The site on this target, a bifunctional deaminase-reductase C-terminal domain-containing protein from Bacteroidales, mixes two kinds of chemistry. Leucine, isoleucine and tyrosine side chains form a greasy, mostly helical surface, with arginines and aspartates close by. A binder has to cover the nonpolar part while accommodating charges of both signs.

Target sequence: MKIQVIAILSADGYLLPADTLQGRRLSPHKYSPDAFRERTDLPLYRDSPLISLLAERRDSSDTTYTVDASSETSDFIRGLLLYDLVDEWVVYELKEEQKSGIAFSGLFCPDGWDIHGEHLLSPDTVCRIYRRKGL

The starting design is a 77-residue minibinder: QKDLRARVEDILRRLPELRRETNDKKLQELIDAIERKLKSMDWDDEEENDPDFQIFQSDYKQLAELVAEAKAAEAAQ

Predicted complex (target, then binder):
């Protein structure tokens, strides 16, 4: 089992809507939003059963889940973090400032994560891949 | 009306009771994992609406439902 959190950030570190990159011209890449969503990954939502995911973690499942970081999913993501269920962060950083909202620093502490990849998708959009230390 | 630590201790008291209600080894292991995590955390009595506690409260409800289902299946045998 693998759980990926997808976050879209303003330049000043605030969460943007999950559809912010829709319709933007981005370089083709396996981590582009469109290519990423074409996988057979199963979406998680704020009401997904956390205990069932914890049970599945203990089984040798091959399933990959994704969850979009937003105001609606932040509590659910904290639950995933509480049980060490997040395997990977896919973080898109834009050059636009938002100056308010939910700070990504409230969900993501870099001390626990290693950067696995960094991909410039356009002049103003970078994708960074973070994985748990020791993976 | 209980403070946060009293509410945490209430769940900690209920988890062993829930564990005894089923013979399902996987459910017992989940209960044990949740109990260990709940015990490992610091709880601030001034945080009436602690978001981590709300997660454990929801988790307990889901566990109780799963145990009830397992108990019904065991009784039908």
């Amino acid at each position: 089992m693998k759980i990926q959190v997808i976050a879209i950030l303003s330049a000043d570190g605030y969460l943007l809507p999950a559809d912010t990159l829709q319709g933007r011209r981005l370089s083709p890449h396996k981590y582009s939003p469109d290519a990423f969503r074409e996988r057979t990954d199963l979406p998680l939502y704020r009401d997904s059963p956390l205990i069932s995911l914890l049970a599945e973690r203990r089984d040798s499942s091959d399933t990959t889940y994704t969850v979009d970081a937003s105001s609606e999913t932040s509590d659910f993501i904290r639950g995933l973090l509480l049980y060490d269920l997040v395997d990977e962060w896919v973080v898109y950083e834009l050059k636009e400032e938002q100056k308010s909202g939910i700070a990504f620093s409230g969900l993501f502490c870099p001390d626990g994560w290693d950067i696995h990849g960094e991909h410039l998708l356009s002049p103003d959009t970078v994708c960074r891949i973070y994985r748990r230390k020791g993976l | 009306q209980k403070d946060l630590r009293a509410r945490v201790e209430d769940i900690l008291r209920r988890l062993p009771e829930l564990r005894r209600e089923t013979n399902d080894k996987k459910l017992q292991e989940l209960i044990d994992a949740i109990e260990r995590k709940l015990k490992s955390m610091d709880w601030d009595d001034e945080e009436e609406n602690d978001p981590d506690f709300q997660i454990f409260q929801s988790d307990y409800k889901q566990l109780a439902e799963l145990v009830a289902e397992a108990k019904a299946a065991e009784a039908a045998q």

All structures and effects on binding described here are predictions from a computational model, and none has been measured.

The binder meets the target with its second and third helices and the loop between them. Each mutant carries one swap and is compared with the template, meaning the best design up to that point.

## Mutant 1: binder Ile55

Changing isoleucine 55 to leucine makes computed binding go down. Ile55, in helix 3, lies against the target's Arg78, Gly79 and Leu82, whereas the leucine mutant cannot be placed on the target with confidence. The two side chains are equal in size and similarly greasy, so the likely issue is shape, with isoleucine's branch near the backbone fitting this surface better. Ile55 stays.

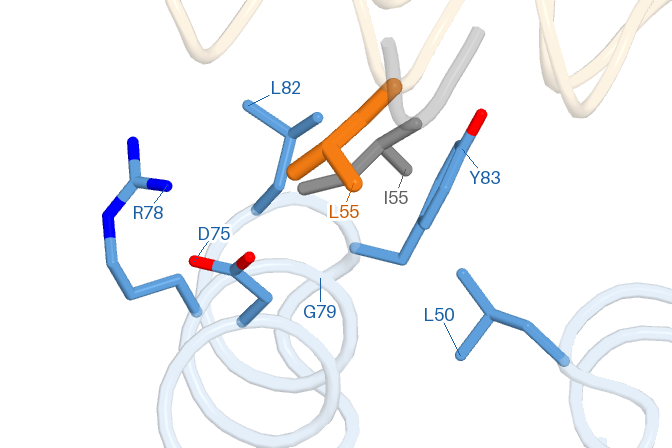
Isoleucine 55 to leucine beside target Leu50, Asp75, Arg78, Gly79, Leu82 and Tyr83, with the old side chain gray, the new one orange and target residues blue. Here and below, any dashes link polar atoms that lie close in one sampled model; some don't hold up in repeat predictions, and the text doesn't count them.

## Mutant 2: binder Leu63

The swap of leucine 63 to alanine is disfavored by the calculation. Leu63 reaches from helix 3 to the target's Ile51, and with alanine there is no reliable model of the complex. A lone methyl group may be too little to cover Ile51 or to support the binder's own helices. The template keeps leucine.

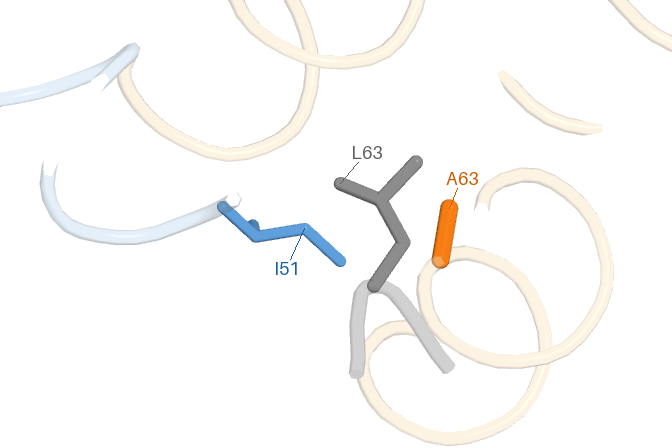
Leucine 63 to alanine, shown with target Ile51.

## Mutant 3: binder Ala33

With alanine 33 to isoleucine, computed binding goes up. Ala33, in helix 2, only grazes the target's Arg58, while isoleucine packs against it. The binder's Arg36 also ceases to sit close to Arg58, removing a pairing of like charges. Arginine has a nonpolar stem beneath its charged tip, so both better packing and less repulsion may contribute. This mutant becomes the template.

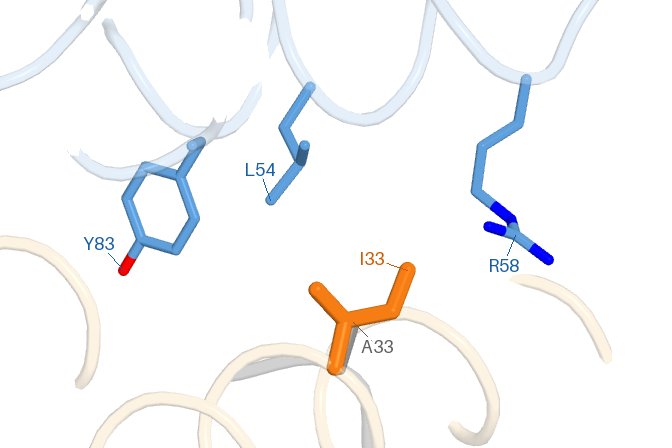
Alanine 33 to isoleucine, shown with target Leu54, Arg58 and Tyr83.

## Mutant 4: binder Glu29

Shortening glutamate 29 to aspartate leaves computed binding about level. Glu29, in helix 2, forms a salt bridge with the target's Arg58, but aspartate, one carbon shorter, hardly reaches that residue. The bridge seems to be worth little, as is often true of ion pairs exposed to water. Glutamate is retained.

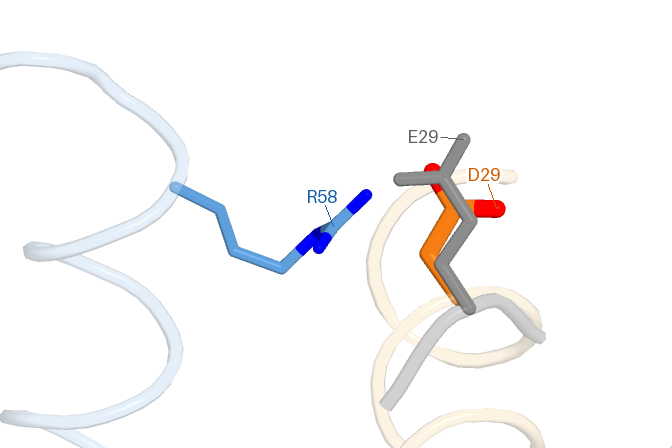
Glutamate 29 to aspartate, shown with target Arg58.

## Mutant 5: binder Glu47

The calculation is indifferent to glutamate 47 to glycine. This position is in the loop before helix 3, and neither residue makes a lasting contact with the target. The loop apparently tolerates both the lost charge and the added flexibility. The swap is not carried forward.

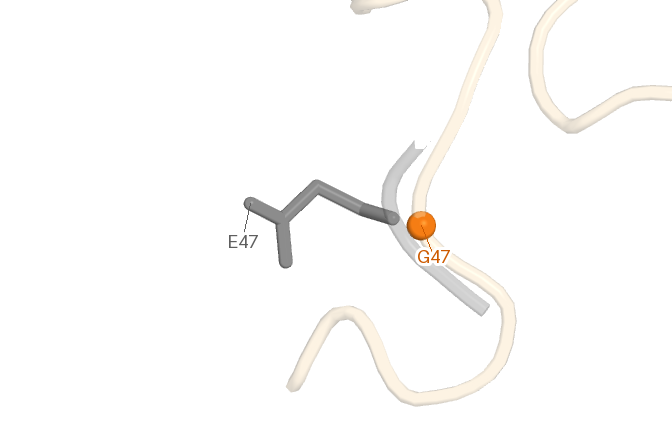
Glutamate 47 to glycine, with no target residue near enough to draw.

## Mutant 6: binder Gln62

After glutamine 62 to glutamate, computed binding is essentially unchanged. Gln62, in helix 3, rests on the target's Ile51 and hydrogen bonds to its backbone. Glutamate loses that bond but packs against Pro49 and Ile51. A side chain of similar shape thus appears to serve about as well without the hydrogen bond. Gln62 remains in the template.

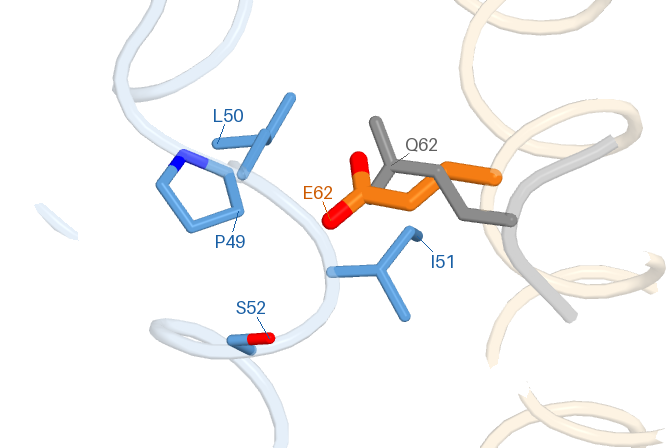
Glutamine 62 to glutamate, shown with target Pro49, Leu50, Ile51 and Ser52.

## Mutant 7: binder Arg5

Reversing a charge with arginine 5 to glutamate has no clear effect on computed binding. The position belongs to helix 1 and has no steady contact with the target in either form, which probably explains why its charge matters so little. The template is unchanged.

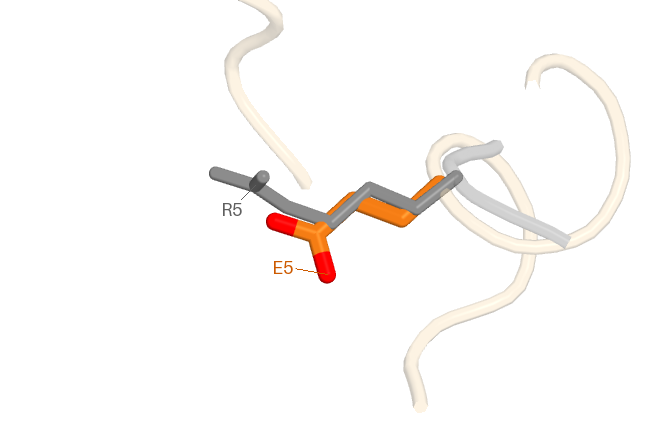
Arginine 5 to glutamate, with no target residue within drawing range.

## Mutant 8: binder Lys37

Computed binding goes down sharply with lysine 37 to alanine. Lys37, in helix 2, lays its chain across the target's Leu82 and Tyr83 and hydrogen bonds to the Leu82 backbone. The alanine mutant has no dependable docked position. Lysine offers a long nonpolar stem and a polar tip, and because alanine removes both, their shares in the loss cannot be separated. Lys37 is kept.

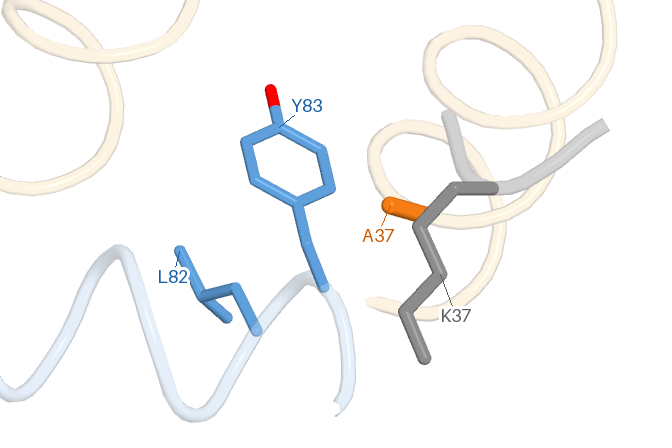
Lysine 37 to alanine, shown with target Leu82 and Tyr83.

## Mutant 9: binder Leu30

Replacing leucine 30 with lysine is strongly disfavored by the calculation. Leu30, in helix 2, sits on the target's Leu54 and Ala55, and with lysine the model no longer settles on a convincing complex. The swap would put a positive charge on a nonpolar patch near the target's Arg58, where the cost of shedding water is unlikely to be repaid. Leucine stays.

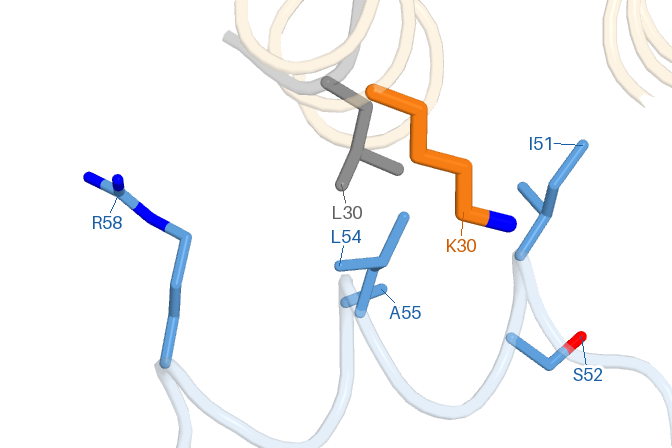
Leucine 30 to lysine, shown with target Ile51, Ser52, Leu54, Ala55 and Arg58.

## Mutant 10: binder Lys26

When lysine 26 goes to histidine, computed binding goes down. Lys26, in helix 2, makes a salt bridge with the target's Asp59. Histidine, shorter and mostly uncharged, finds no stable partner, and the binder's Ile33 also loses its packing on Arg58. This suggests that the bridge helps hold helix 2 against the target. The template retains lysine.

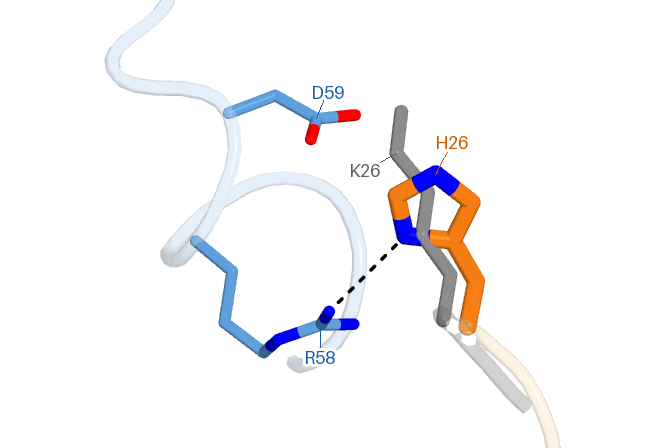
Lysine 26 to histidine, shown with target Arg58 and Asp59.

## Mutant 11: binder Leu63

Leucine 63 to valine is neither favored nor disfavored by the calculation. In the current template Leu63 only brushes the target's Ile51, and valine does the same, while the binder's Ile33 picks up a contact with Tyr83. Together with the alanine mutant, made on an earlier template, this suggests that the position needs some nonpolar bulk but not leucine specifically. The swap is set aside.

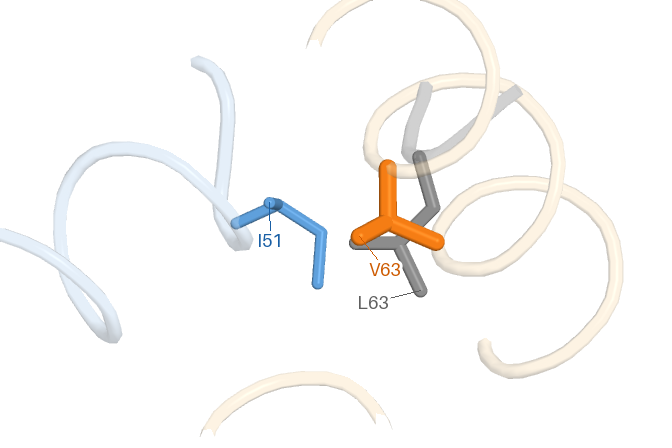
Leucine 63 to valine, shown with target Ile51.

## Mutant 12: binder Asp59

Changing the binder's aspartate 59 to serine sends computed binding up by a large margin. The aspartate, in helix 3, packs against the target's Ile51 and Tyr83 and hydrogen bonds to Tyr83. Serine gives up the packing on Tyr83 but keeps the hydrogen bond and the Ile51 contact, and the binder's Lys37 gains a salt bridge with the target's Asp84. A small neutral hydroxyl plausibly supplies the bond without crowding these residues or burying a charge between them. The serine mutant is the new template.

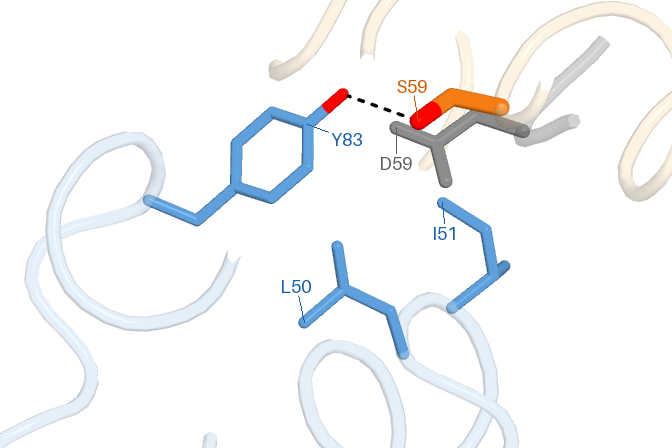
Aspartate 59 to serine in the binder, shown with target Leu50, Ile51 and Tyr83.

## Mutant 13: binder Phe56

Computed binding holds steady with phenylalanine 56 to tyrosine. Either ring packs from helix 3 onto the target's Leu82 and Tyr83. The added hydroxyl makes no new bond to the target, and the binder's Met41 slips off Leu82 at no evident net cost. The shared aromatic ring seems to do the work, and Phe56 stays.

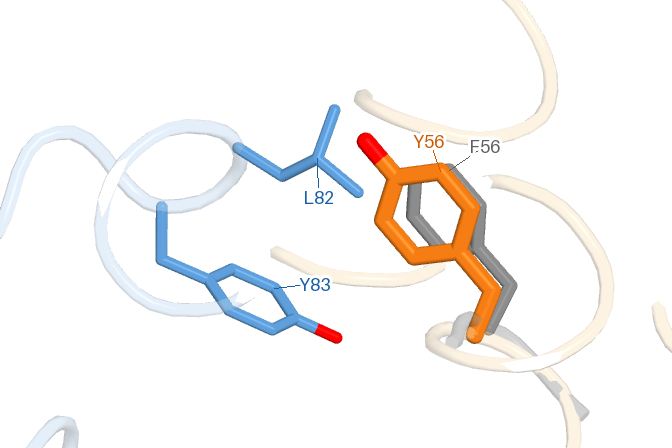
Phenylalanine 56 to tyrosine, shown with target Leu82 and Tyr83.

## Mutant 14: binder Glu29

Swapping glutamate 29 to leucine makes little difference to computed binding. The salt bridge to the target's Arg58 gives way to nonpolar packing on the same residue. Since aspartate also did about as well while scarcely touching Arg58, this position appears to contribute little whichever contact it makes. The template keeps glutamate.

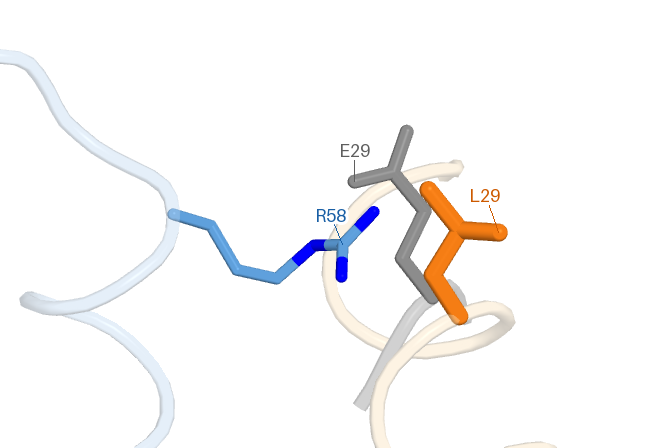
Glutamate 29 to leucine, shown with target Arg58.

## Mutant 15: binder Ser59

The calculation disfavors serine 59 to asparagine. Asparagine preserves the hydrogen bond to the target's Tyr83 and the contact with Ile51, and adds packing on Tyr83, but the bridge from the binder's Lys37 to Asp84 disappears. This is the contact pattern seen with aspartate. Because asparagine is neutral, charge alone is unlikely to explain serine's advantage, and its small size may let the neighboring groups seat better. Ser59 is retained.

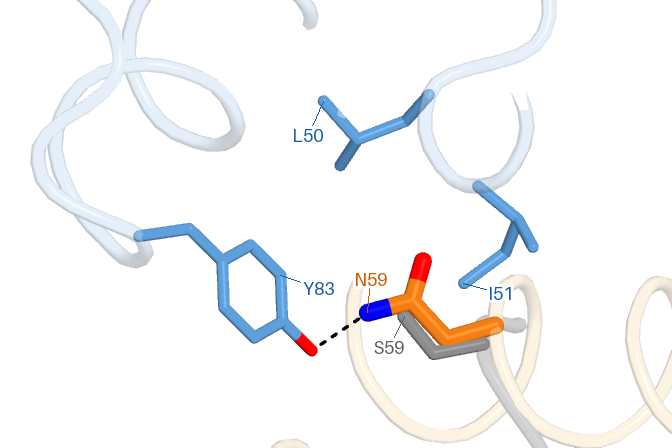
Serine 59 to asparagine, shown with target Leu50, Ile51 and Tyr83.

## Mutant 16: binder Ile34

Trimming isoleucine 34 to valine is favored by the calculation. Both side chains pack from helix 2 against the target's Tyr83, so the contacts do not account for the gain. One possibility is that removing a carbon eases a tight fit. Val34 joins the template.

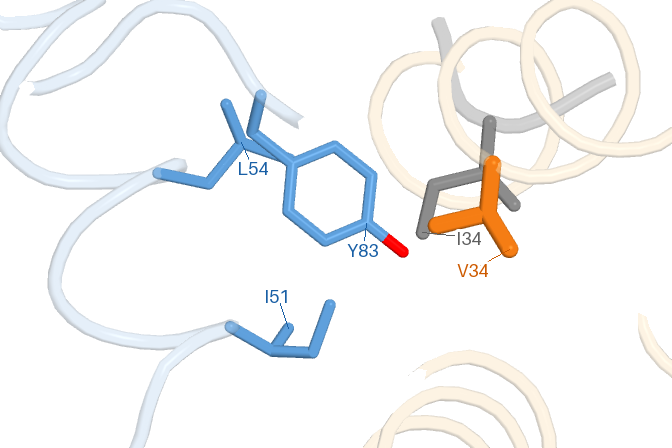
Isoleucine 34 to valine, shown with target Ile51, Leu54 and Tyr83.

## Mutant 17: binder Pro51

Computed binding goes up on changing proline 51 to valine. The proline, early in helix 3, has no persistent contact with the target. Valine packs against the target's Asp75 and Arg78, and the binder's neighboring Asp52 now lies against Arg78 too. The gain probably comes from this wider interface, perhaps helped by releasing proline's constraint on the backbone. The swap is carried forward.

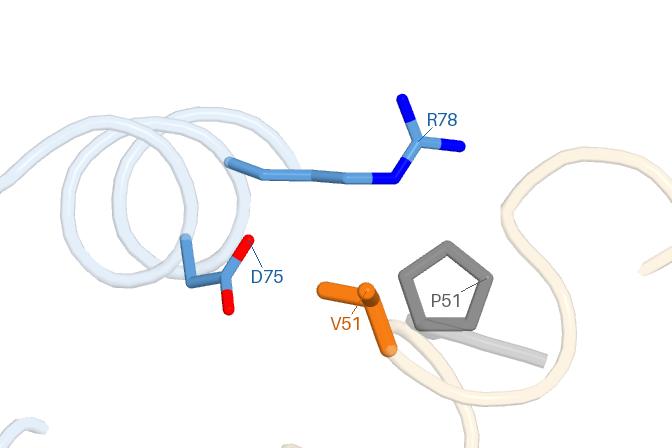
Proline 51 to valine, shown with target Asp75 and Arg78.

## What the target wants

The best design overall is mutant 17, which combines alanine 33 to isoleucine, isoleucine 34 to valine, proline 51 to valine and aspartate 59 to serine. Its computed binding is far above that of the starting design, and its interface is predicted with confidence.

Final sequence: QKDLRARVEDILRRLPELRRETNDKKLQELIDIVERKLKSMDWDDEEENDVDFQIFQSSYKQLAELVAEAKAAEAAQ

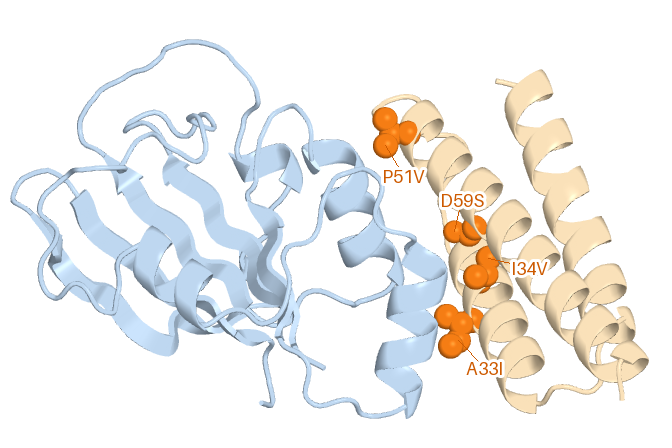
The final complex, with the target pale blue, the binder pale orange and the side chains that differ from the start as orange spheres.

The predictions favor a closely fitted nonpolar center. On binder helix 2, that means Leu30 over the target's Leu54 and Ala55, Ile33 against Leu54 and Arg58, and a compact valine at 34 on Tyr83. On helix 3, it means Val51 against the target's Asp75 and Arg78, isoleucine at 55 over Gly79 and its neighbors, an aromatic ring at 56 on Leu82 and Tyr83, and leucine or valine at 63 near Ile51.

Among polar residues, the calculation prefers a small serine at binder position 59, hydrogen bonded to Tyr83, and long lysines at 26 and 37, reaching the target's Asp59 and Asp84 respectively. The binder's Glu48 and Asp52 also pair with Arg78 in the final model, although neither was tested by a swap. Binder positions 5, 29, 47 and 62 tolerate the changes tried.

The changes the predictions argue against are a positive charge at binder position 30, alanine at 37 or 63, histidine at 26, leucine at 55, and polar side chains as large as aspartate or asparagine at 59.